# Fitting a minibinder to a ribosome hibernation promoting factor

How can a small helical protein cover exposed nonpolar side chains while accommodating the charges around them? That is the problem at this site on the ribosome hibernation promoting factor of an Opitutae bacterium, where a proline, a leucine and a tyrosine lie among lysines and acidic residues.

Target sequence: MKNNLIISGLHLDLTVPLKKLVHDKMEKIFKHQEKIIRARIELDHDARSSSHQNEFTAKGHLELKGATITISSSSENMYKSIDDLIEKLDRGLRRRARLRRVKRKQHSLQDLPTAA

Starting binder: SLYAALSFLKPSDAREIVEIVKEFEKAESSDLRELAMFARIIAFAKTVEERIEKLRTFVELIESIDEESLSKEDRRIARRMIRLLRRILN

Computed backbone of the complex, before any changes:
Amino acid sequence: MKNNLIISGLHLDLTVPLKKLVHDKMEKIFKHQEKIIRARIELDHDARSSSHQNEFTAKGHLELKGATITISSSSENMYKSIDDLIEKLDRGLRRRARLRRVKRKQHSLQDLPTAA
Amino acid sequence: SLYAALSFLKPSDAREIVEIVKEFEKAESSDLRELAMFARIIAFAKTVEERIEKLRTFVELIESIDEESLSKEDRRIARRMIRLLRRILN
Repeated sequence: MKNNLIISGLHLDLTVPLKKLVHDKMEKIFKHQEKIIRARIELDHDARSSSHQNEFTAKGHLELKGATITISSSSENMYKSIDDLIEKLDRGLRRRARLRRVKRKQHSLQDLPTAA
Repeated sequence: SLYAALSFLKPSDAREIVEIVKEFEKAESSDLRELAMFARIIAFAKTVEERIEKLRTFVELIESIDEESLSKEDRRIARRMIRLLRRILN
């Protein structure tokens, strides 16, 4: 059974090492408790950027049940942009999981009768 | 720079890594040329631990390339880097 991961490139070649890196890093993302329906990683090289810090962009779209996480990161090196993106995706998933636990706990407390 | 980021290593090892990365930049294989770009992100890591982890990842990425797809010279360069890094990283 495969994880639903789509990798696309705009204005760059998707080399074997680049694809392996993205696949390996996304395996960590797929191991989060919340099921990810689909992940799309879009890599872009804007050779005409006037800022070297925006030359390479990695954009991630995570489709979850009832939500979507969309994050991008840009830098002067595609591998740096990928590292930054993965870190942000991981943080976003952890934050979402914490918020869902807090809401579940608050719901349980709100269901209890209040003494008055 | 990459050399400065490798200051936790013996100077001769750091110089050899940088030298081989420059050979990757000039390789016939587009996979090796792209891996030179990966190696340069070691300079952005803030801790020695992160730099070591990136060096381990570098070995794995080089090993992911099908050796039969590489020219004799490119294969030699790739093997030289793997051998060096494995010696350094234990």

The binder faces the site mainly with helices 3 and 4. Each step makes one or two substitutions in the template, the best design so far, and is compared with it. All structures and outcomes here come from computation, and none has been measured.

## The core beside target L21 and Y79

Binder L61, on helix 4, rests against target P17, K20 and L21. What does L61->W do?

It is predicted to destabilize the complex greatly. The variant cannot be placed reliably, but tryptophan is probably too large for the space leucine fills.

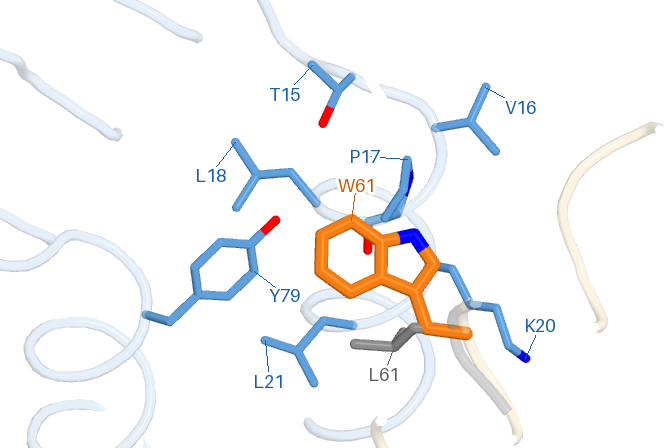
L61->W laid onto the template's pose near target P17, K20 and L21, with the old side chain gray, the new one orange and target residues blue. Only one of the repeated predictions is pictured each time, with dashes for its possible hydrogen bonds; some don't hold up in repeat predictions, and the text doesn't count them.

Binder I41, on helix 3, touches target N77, Y79 and K80, while E60, on helix 4, lies near the like charge of target D24. How do I41->L and E60->Q fare together?

The pair comes out behind in the prediction, with no dependable binding geometry. Removing a repulsion should help in principle, which casts suspicion on leucine, but neither substitution is tested alone.

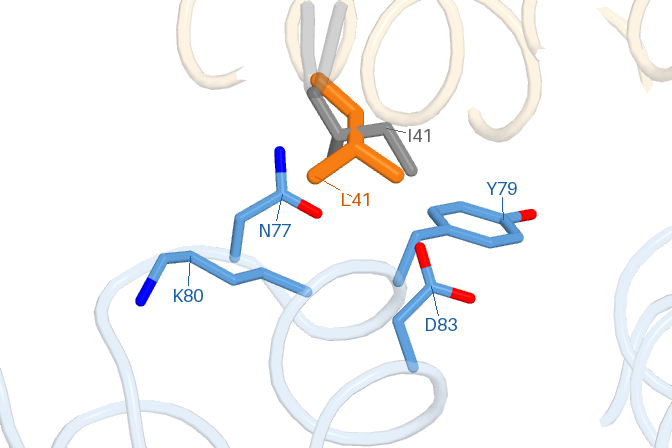
I41->L beside target N77, Y79, K80 and D83.

What if I41->K puts a charge against that same target trio of N77, Y79 and K80?

The calculation strongly disfavors it and settles on no clear arrangement. A long, positive side chain may be hard to accommodate beside target K80.

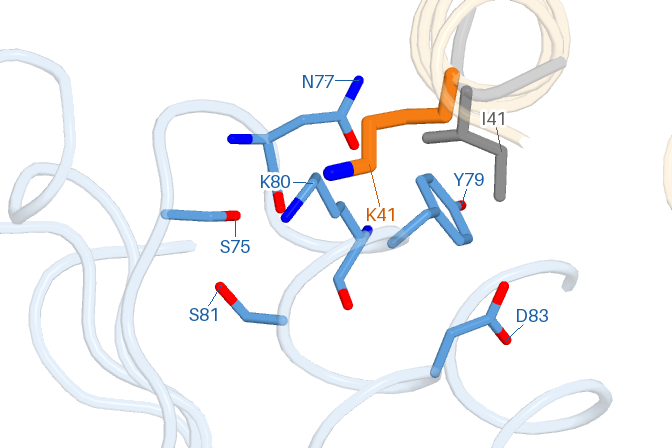
I41->K laid onto the template's pose near target N77, Y79, K80 and D83.

And if I41->S meets those target residues with a small polar side chain?

This variant comes out far ahead in the prediction and becomes the template. S41 touches only target Y79, while binder E34 gains a hydrogen bond to that tyrosine and F44 reaches target N77. Binder I65 loses target P17. A small residue seems to let helix 3 seat better, consistent with the setbacks for leucine and lysine.

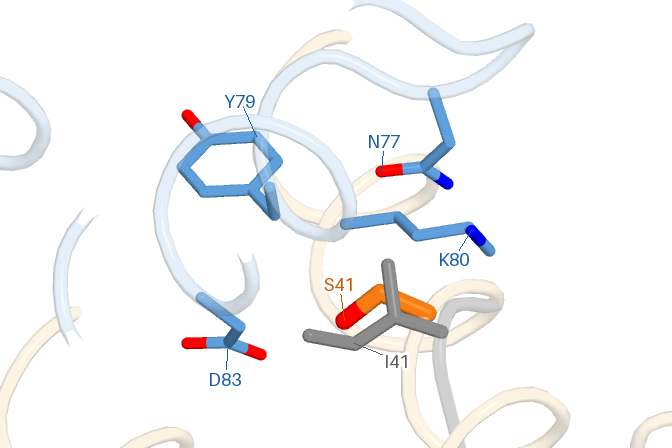
I41->S beside target N77, Y79, K80 and D83.

## The polar flanks

On helix 3, R40 grazes target N77, and F44 lies against target E76, N77 and K80. What follows from R40->I with F44->H?

The pair is predicted to destabilize the complex. I40 remains marginal and H44 keeps only target K80, although binder I65 regains target P17. Reduced coverage by the smaller ring is a plausible cause, though the substitutions are not separated.

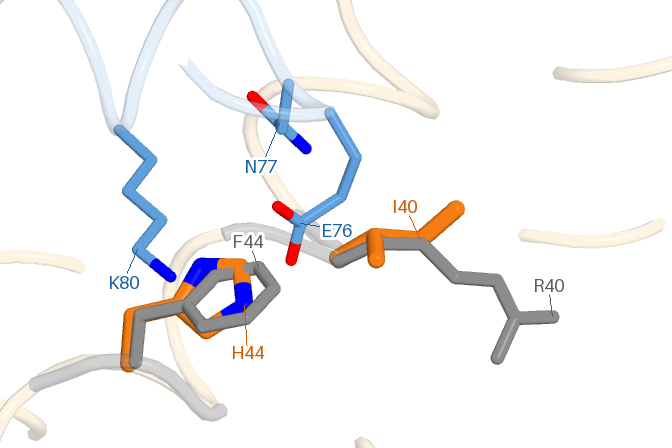
R40->I and F44->H near target E76, N77 and K80.

Binder D31, on helix 3, only brushes target T15, as T57, on helix 4, does target L21. Where do D31->L and T57->K leave the design?

Far behind in the prediction. L31 meets target P17, and K57 contacts target L21 and forms a salt bridge with D24. However, K57 also approaches target K20, binder K54 nears target K25, and binder E34 and L61 each lose some packing. Repulsion and disturbed packing may outweigh the gains.

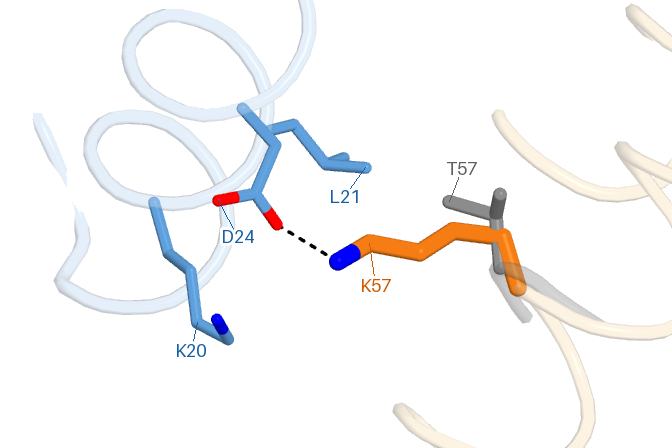
T57->K among target K20, L21 and D24.

Binder K54, on helix 4, forms a salt bridge with target D83. What is the effect of K54->Q?

It is strongly disfavored by the calculation. Neutral glutamine scarcely reaches the aspartate, suggesting that the charge pair is an important anchor.

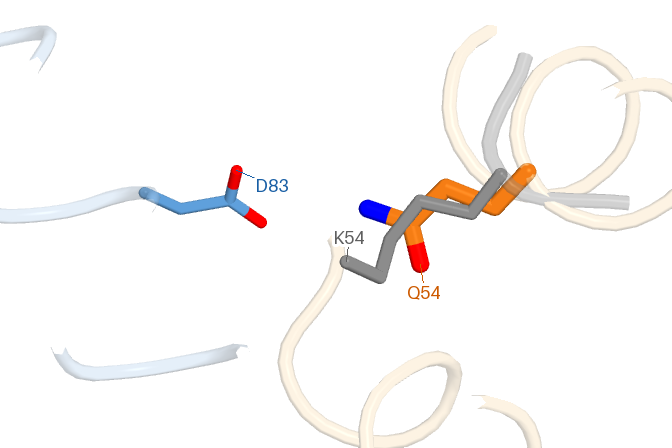
K54->Q opposite target D83.

Binder M37, on helix 3, nestles among target F56, N77, M78 and Y79, with a backbone hydrogen bond to N77. Binder F44 covers target E76, N77 and K80. How does M37->Y combine with F44->Q?

A large destabilization is predicted, and no trustworthy pose emerges. Either a rigid ring replacing flexible methionine or the loss of the phenylalanine could be responsible.

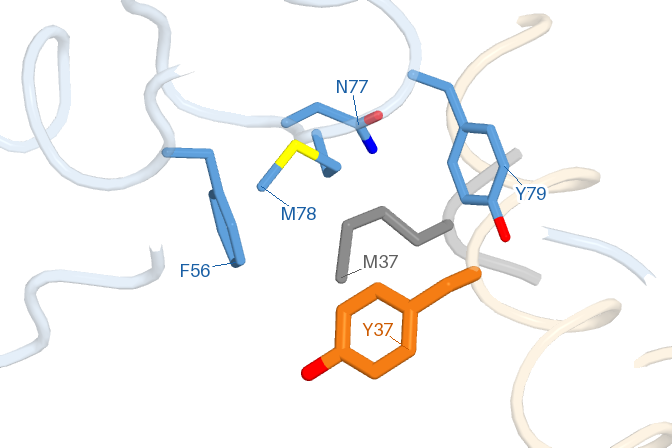
M37->Y beside target F56, N77, M78 and Y79.

## The rim around target P17 and the patch at target F56

Early in helix 3, S30 has no lasting target contact, and D31 skims target T15. What happens with S30->K and D31->S?

The calculation favors the pair, and both enter the template. K30 forms a salt bridge with target D13, and binder S31 and I65 settle against target P17, although E34 loses its hydrogen bond and packing with target Y79. The new charge pair may drive the gain, but serine could share the credit.

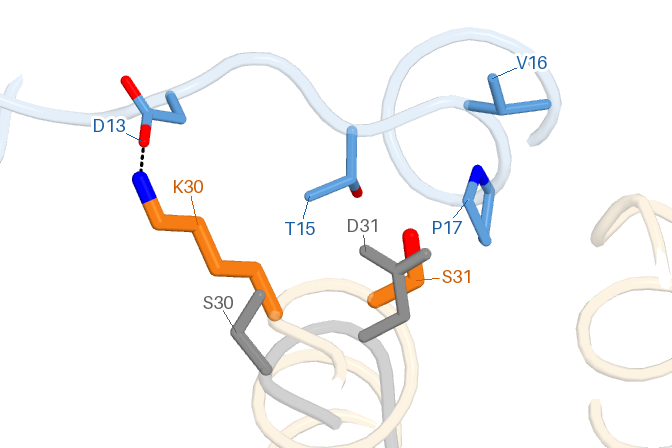
S30->K and D31->S near target D13, T15, V16 and P17.

Binder M37 still spans target F56, N77, M78 and Y79, whereas R51, on helix 4, has no regular partner on the target. What do M37->E and R51->K bring?

They come out behind in the prediction. E37 keeps the backbone hydrogen bond but packs only against target Y79, and K51 stays uninvolved. Binder E34 picks up target L18 and Y79, apparently too little to replace methionine's broad contact.

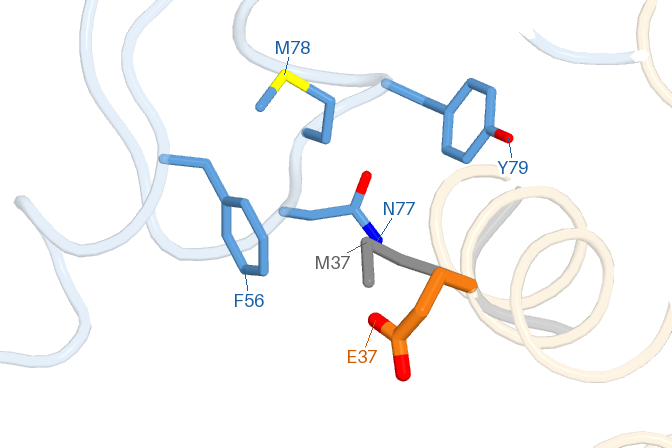
M37->E beside target F56, N77, M78 and Y79.

Binder S64, on helix 4, lightly touches target V16, P17 and K20. How does S64->W compare?

It is disfavored by the calculation. Tryptophan does lie against target V16 and K20, so the contacts leave the setback unexplained.

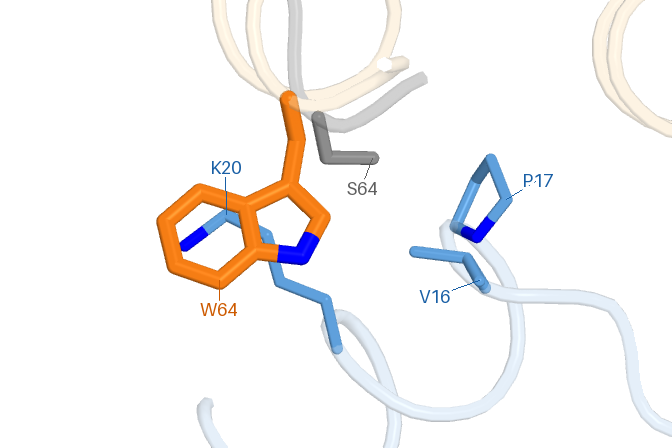
S64->W near target V16, P17 and K20.

Binder E34, on helix 3, now only grazes target T15, L18 and Y79, and loop residue D66 makes no persistent contact. What results from E34->D with D66->P?

The pair is predicted to stabilize the complex and is carried forward. D34 packs against target T15 and Y79 and hydrogen-bonds to both, while P66 stays off the target. The shorter acid probably suits these hydroxyl-bearing residues, though proline might contribute by stiffening the loop.

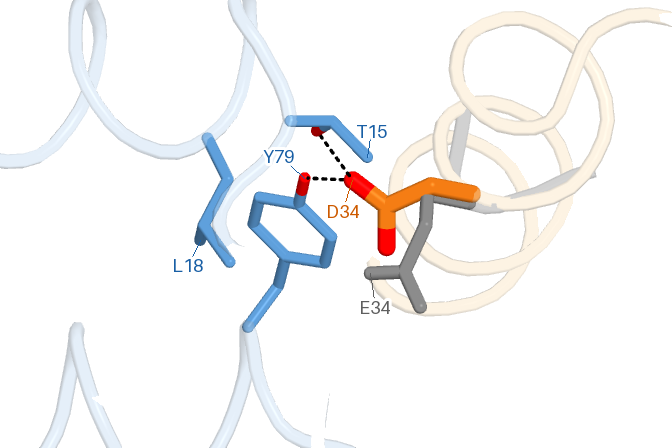
E34->D among target T15, L18 and Y79.

On helix 3, K30 pairs with target D13 and L35 leans on target P17. How do K30->Y and L35->F fare?

This variant falls behind in the prediction. Y30 lies against target D13 and T15 without the salt bridge, and F35 keeps target P17. Binder S31 loses that proline and D34 loses target T15, suggesting that the added bulk displaces neighbors.

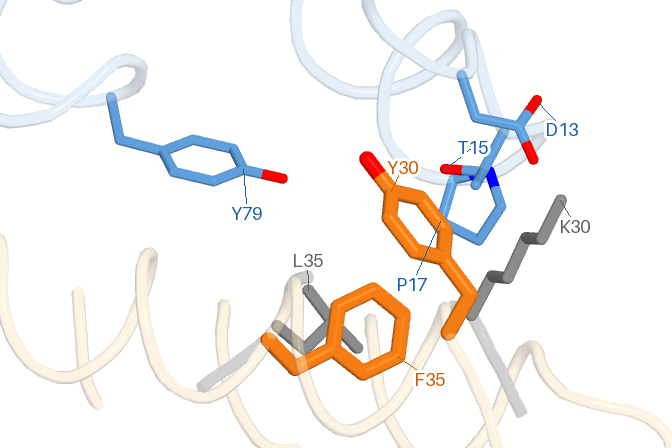
K30->Y and L35->F near target D13, T15, P17 and Y79.

What does L35->F do alone, at the same contact with target P17?

The calculation disfavors it heavily. F35 still touches the proline, but binder M37 loses packing with target N77, L61 loses target L21, and E60 leaves target D24. The ring may shift the whole binder. Why the preceding step suffers less is unclear.

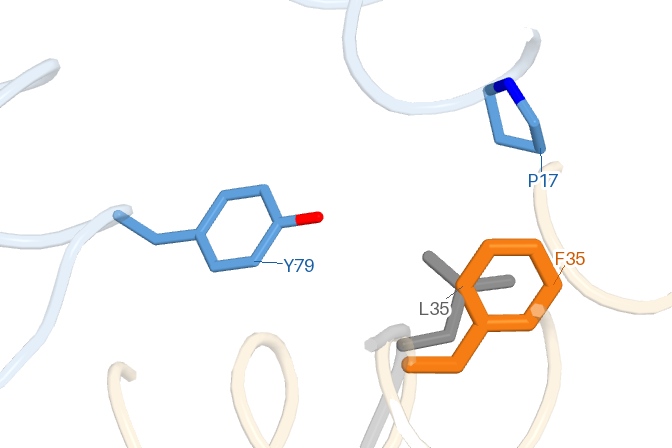
L35->F beside target P17 and Y79.

Binder M37 contacts target F56, N77, M78 and Y79, and loop residue I65 touches target P17. What about M37->Y with I65->Y?

Together they are predicted to destabilize the complex severely. Y37 retains the backbone hydrogen bond but stops packing against target N77 and M78, and Y65 moves to target V16. Both steps containing Y37 fare badly, hinting at a poor fit, although neither isolates it.

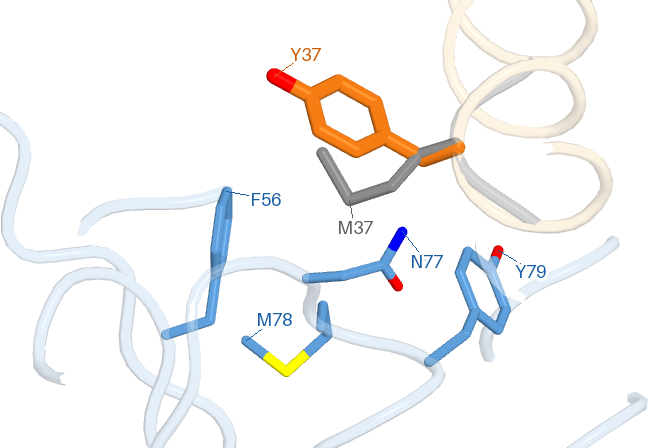
M37->Y with target F56, N77, M78 and Y79.

## Charged edges and aromatic contacts

Binder K30 bridges to target D13, and F44 covers target E76, N77 and K80. What is the net effect of K30->E and F44->Y?

The prediction is essentially level, so the template stays. E30 touches target D13 and T15 despite the aspartate's like charge, while Y44 keeps the ring's contacts and adds a hydrogen bond to target E76. A loss and a gain may cancel, or both may be small.

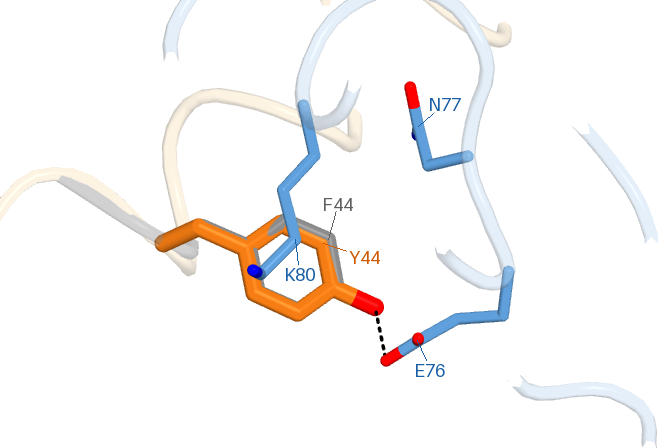
F44->Y beside target E76, N77 and K80.

On helix 4, K54 pairs with target D83, and L61 sits against target P17, K20 and L21. Where do K54->N and L61->T lead?

The calculation disfavors them. N54 loses the salt bridge and T61 no longer reaches target K20; meanwhile binder K30 packs against target D13 and E60 moves away from target D24. The missing bridge is a likely cost, as with glutamine earlier.

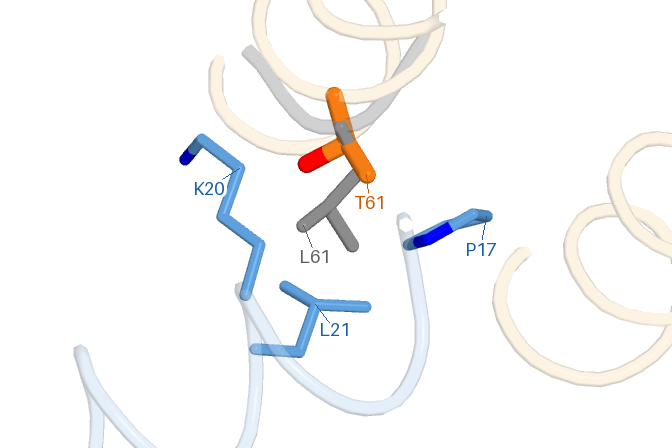
L61->T near target P17, K20 and L21.

Binder F38, on helix 3, contacts target L21 and Y79. What does F38->Y change?

The predicted stability is about the same, and the template keeps phenylalanine. Tyrosine touches the same residues, so its hydroxyl seems tolerated without adding anything.

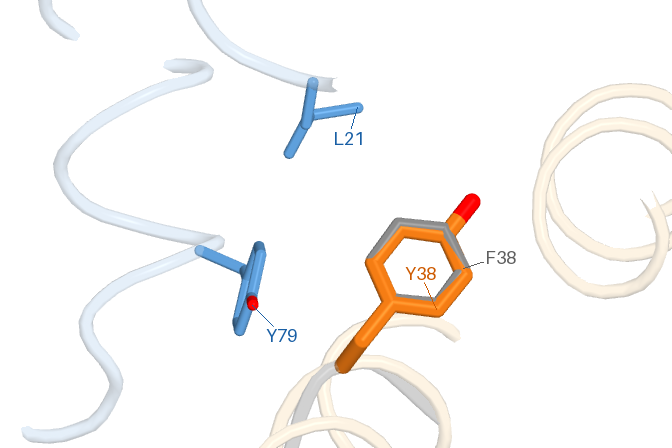
F38->Y beside target L21 and Y79.

## The whole interface

The best design carries S30->K, D31->S, E34->D, I41->S and D66->P. It comes out far ahead of the start in the prediction, with a confidently modelled interface.

Final binder: SLYAALSFLKPSDAREIVEIVKEFEKAESKSLRDLAMFARSIAFAKTVEERIEKLRTFVELIESIPEESLSKEDRRIARRMIRLLRRILN

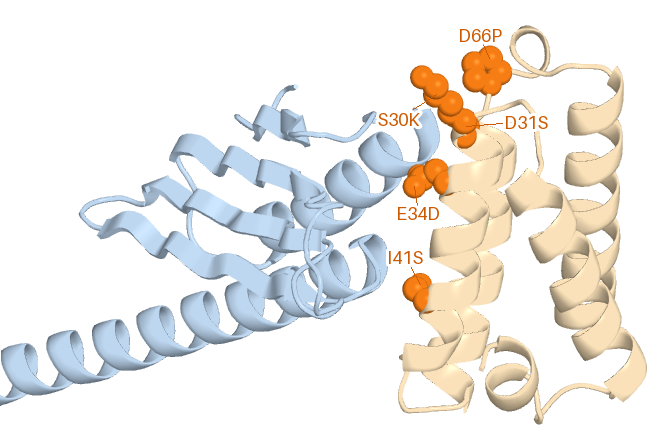
The final complex, with the target pale blue, the binder pale orange and side chains that differ from the start as orange spheres.

The predictions favor a closely fitted nonpolar center: binder leucines 35 and 61 against target P17, flexible M37 across target F56 and M78, and F38 against target L21 and Y79. Binder position 41 does best with small serine, and position 44 with a six-membered aromatic ring over target E76, N77 and K80. Tyrosine appears acceptable at 38 and possibly at 44.

Around this center, they favor binder K54 opposite target D83 and, on the evidence of paired substitutions, a lysine at 30 facing target D13, serine at 31, and a short acid at 34 bonding to target T15 and Y79. They weigh against neutralizing binder K54, replacing M37, placing a long side chain at 41, or adding large rings at 35, 61 or 64, even where the extra bulk makes new contacts.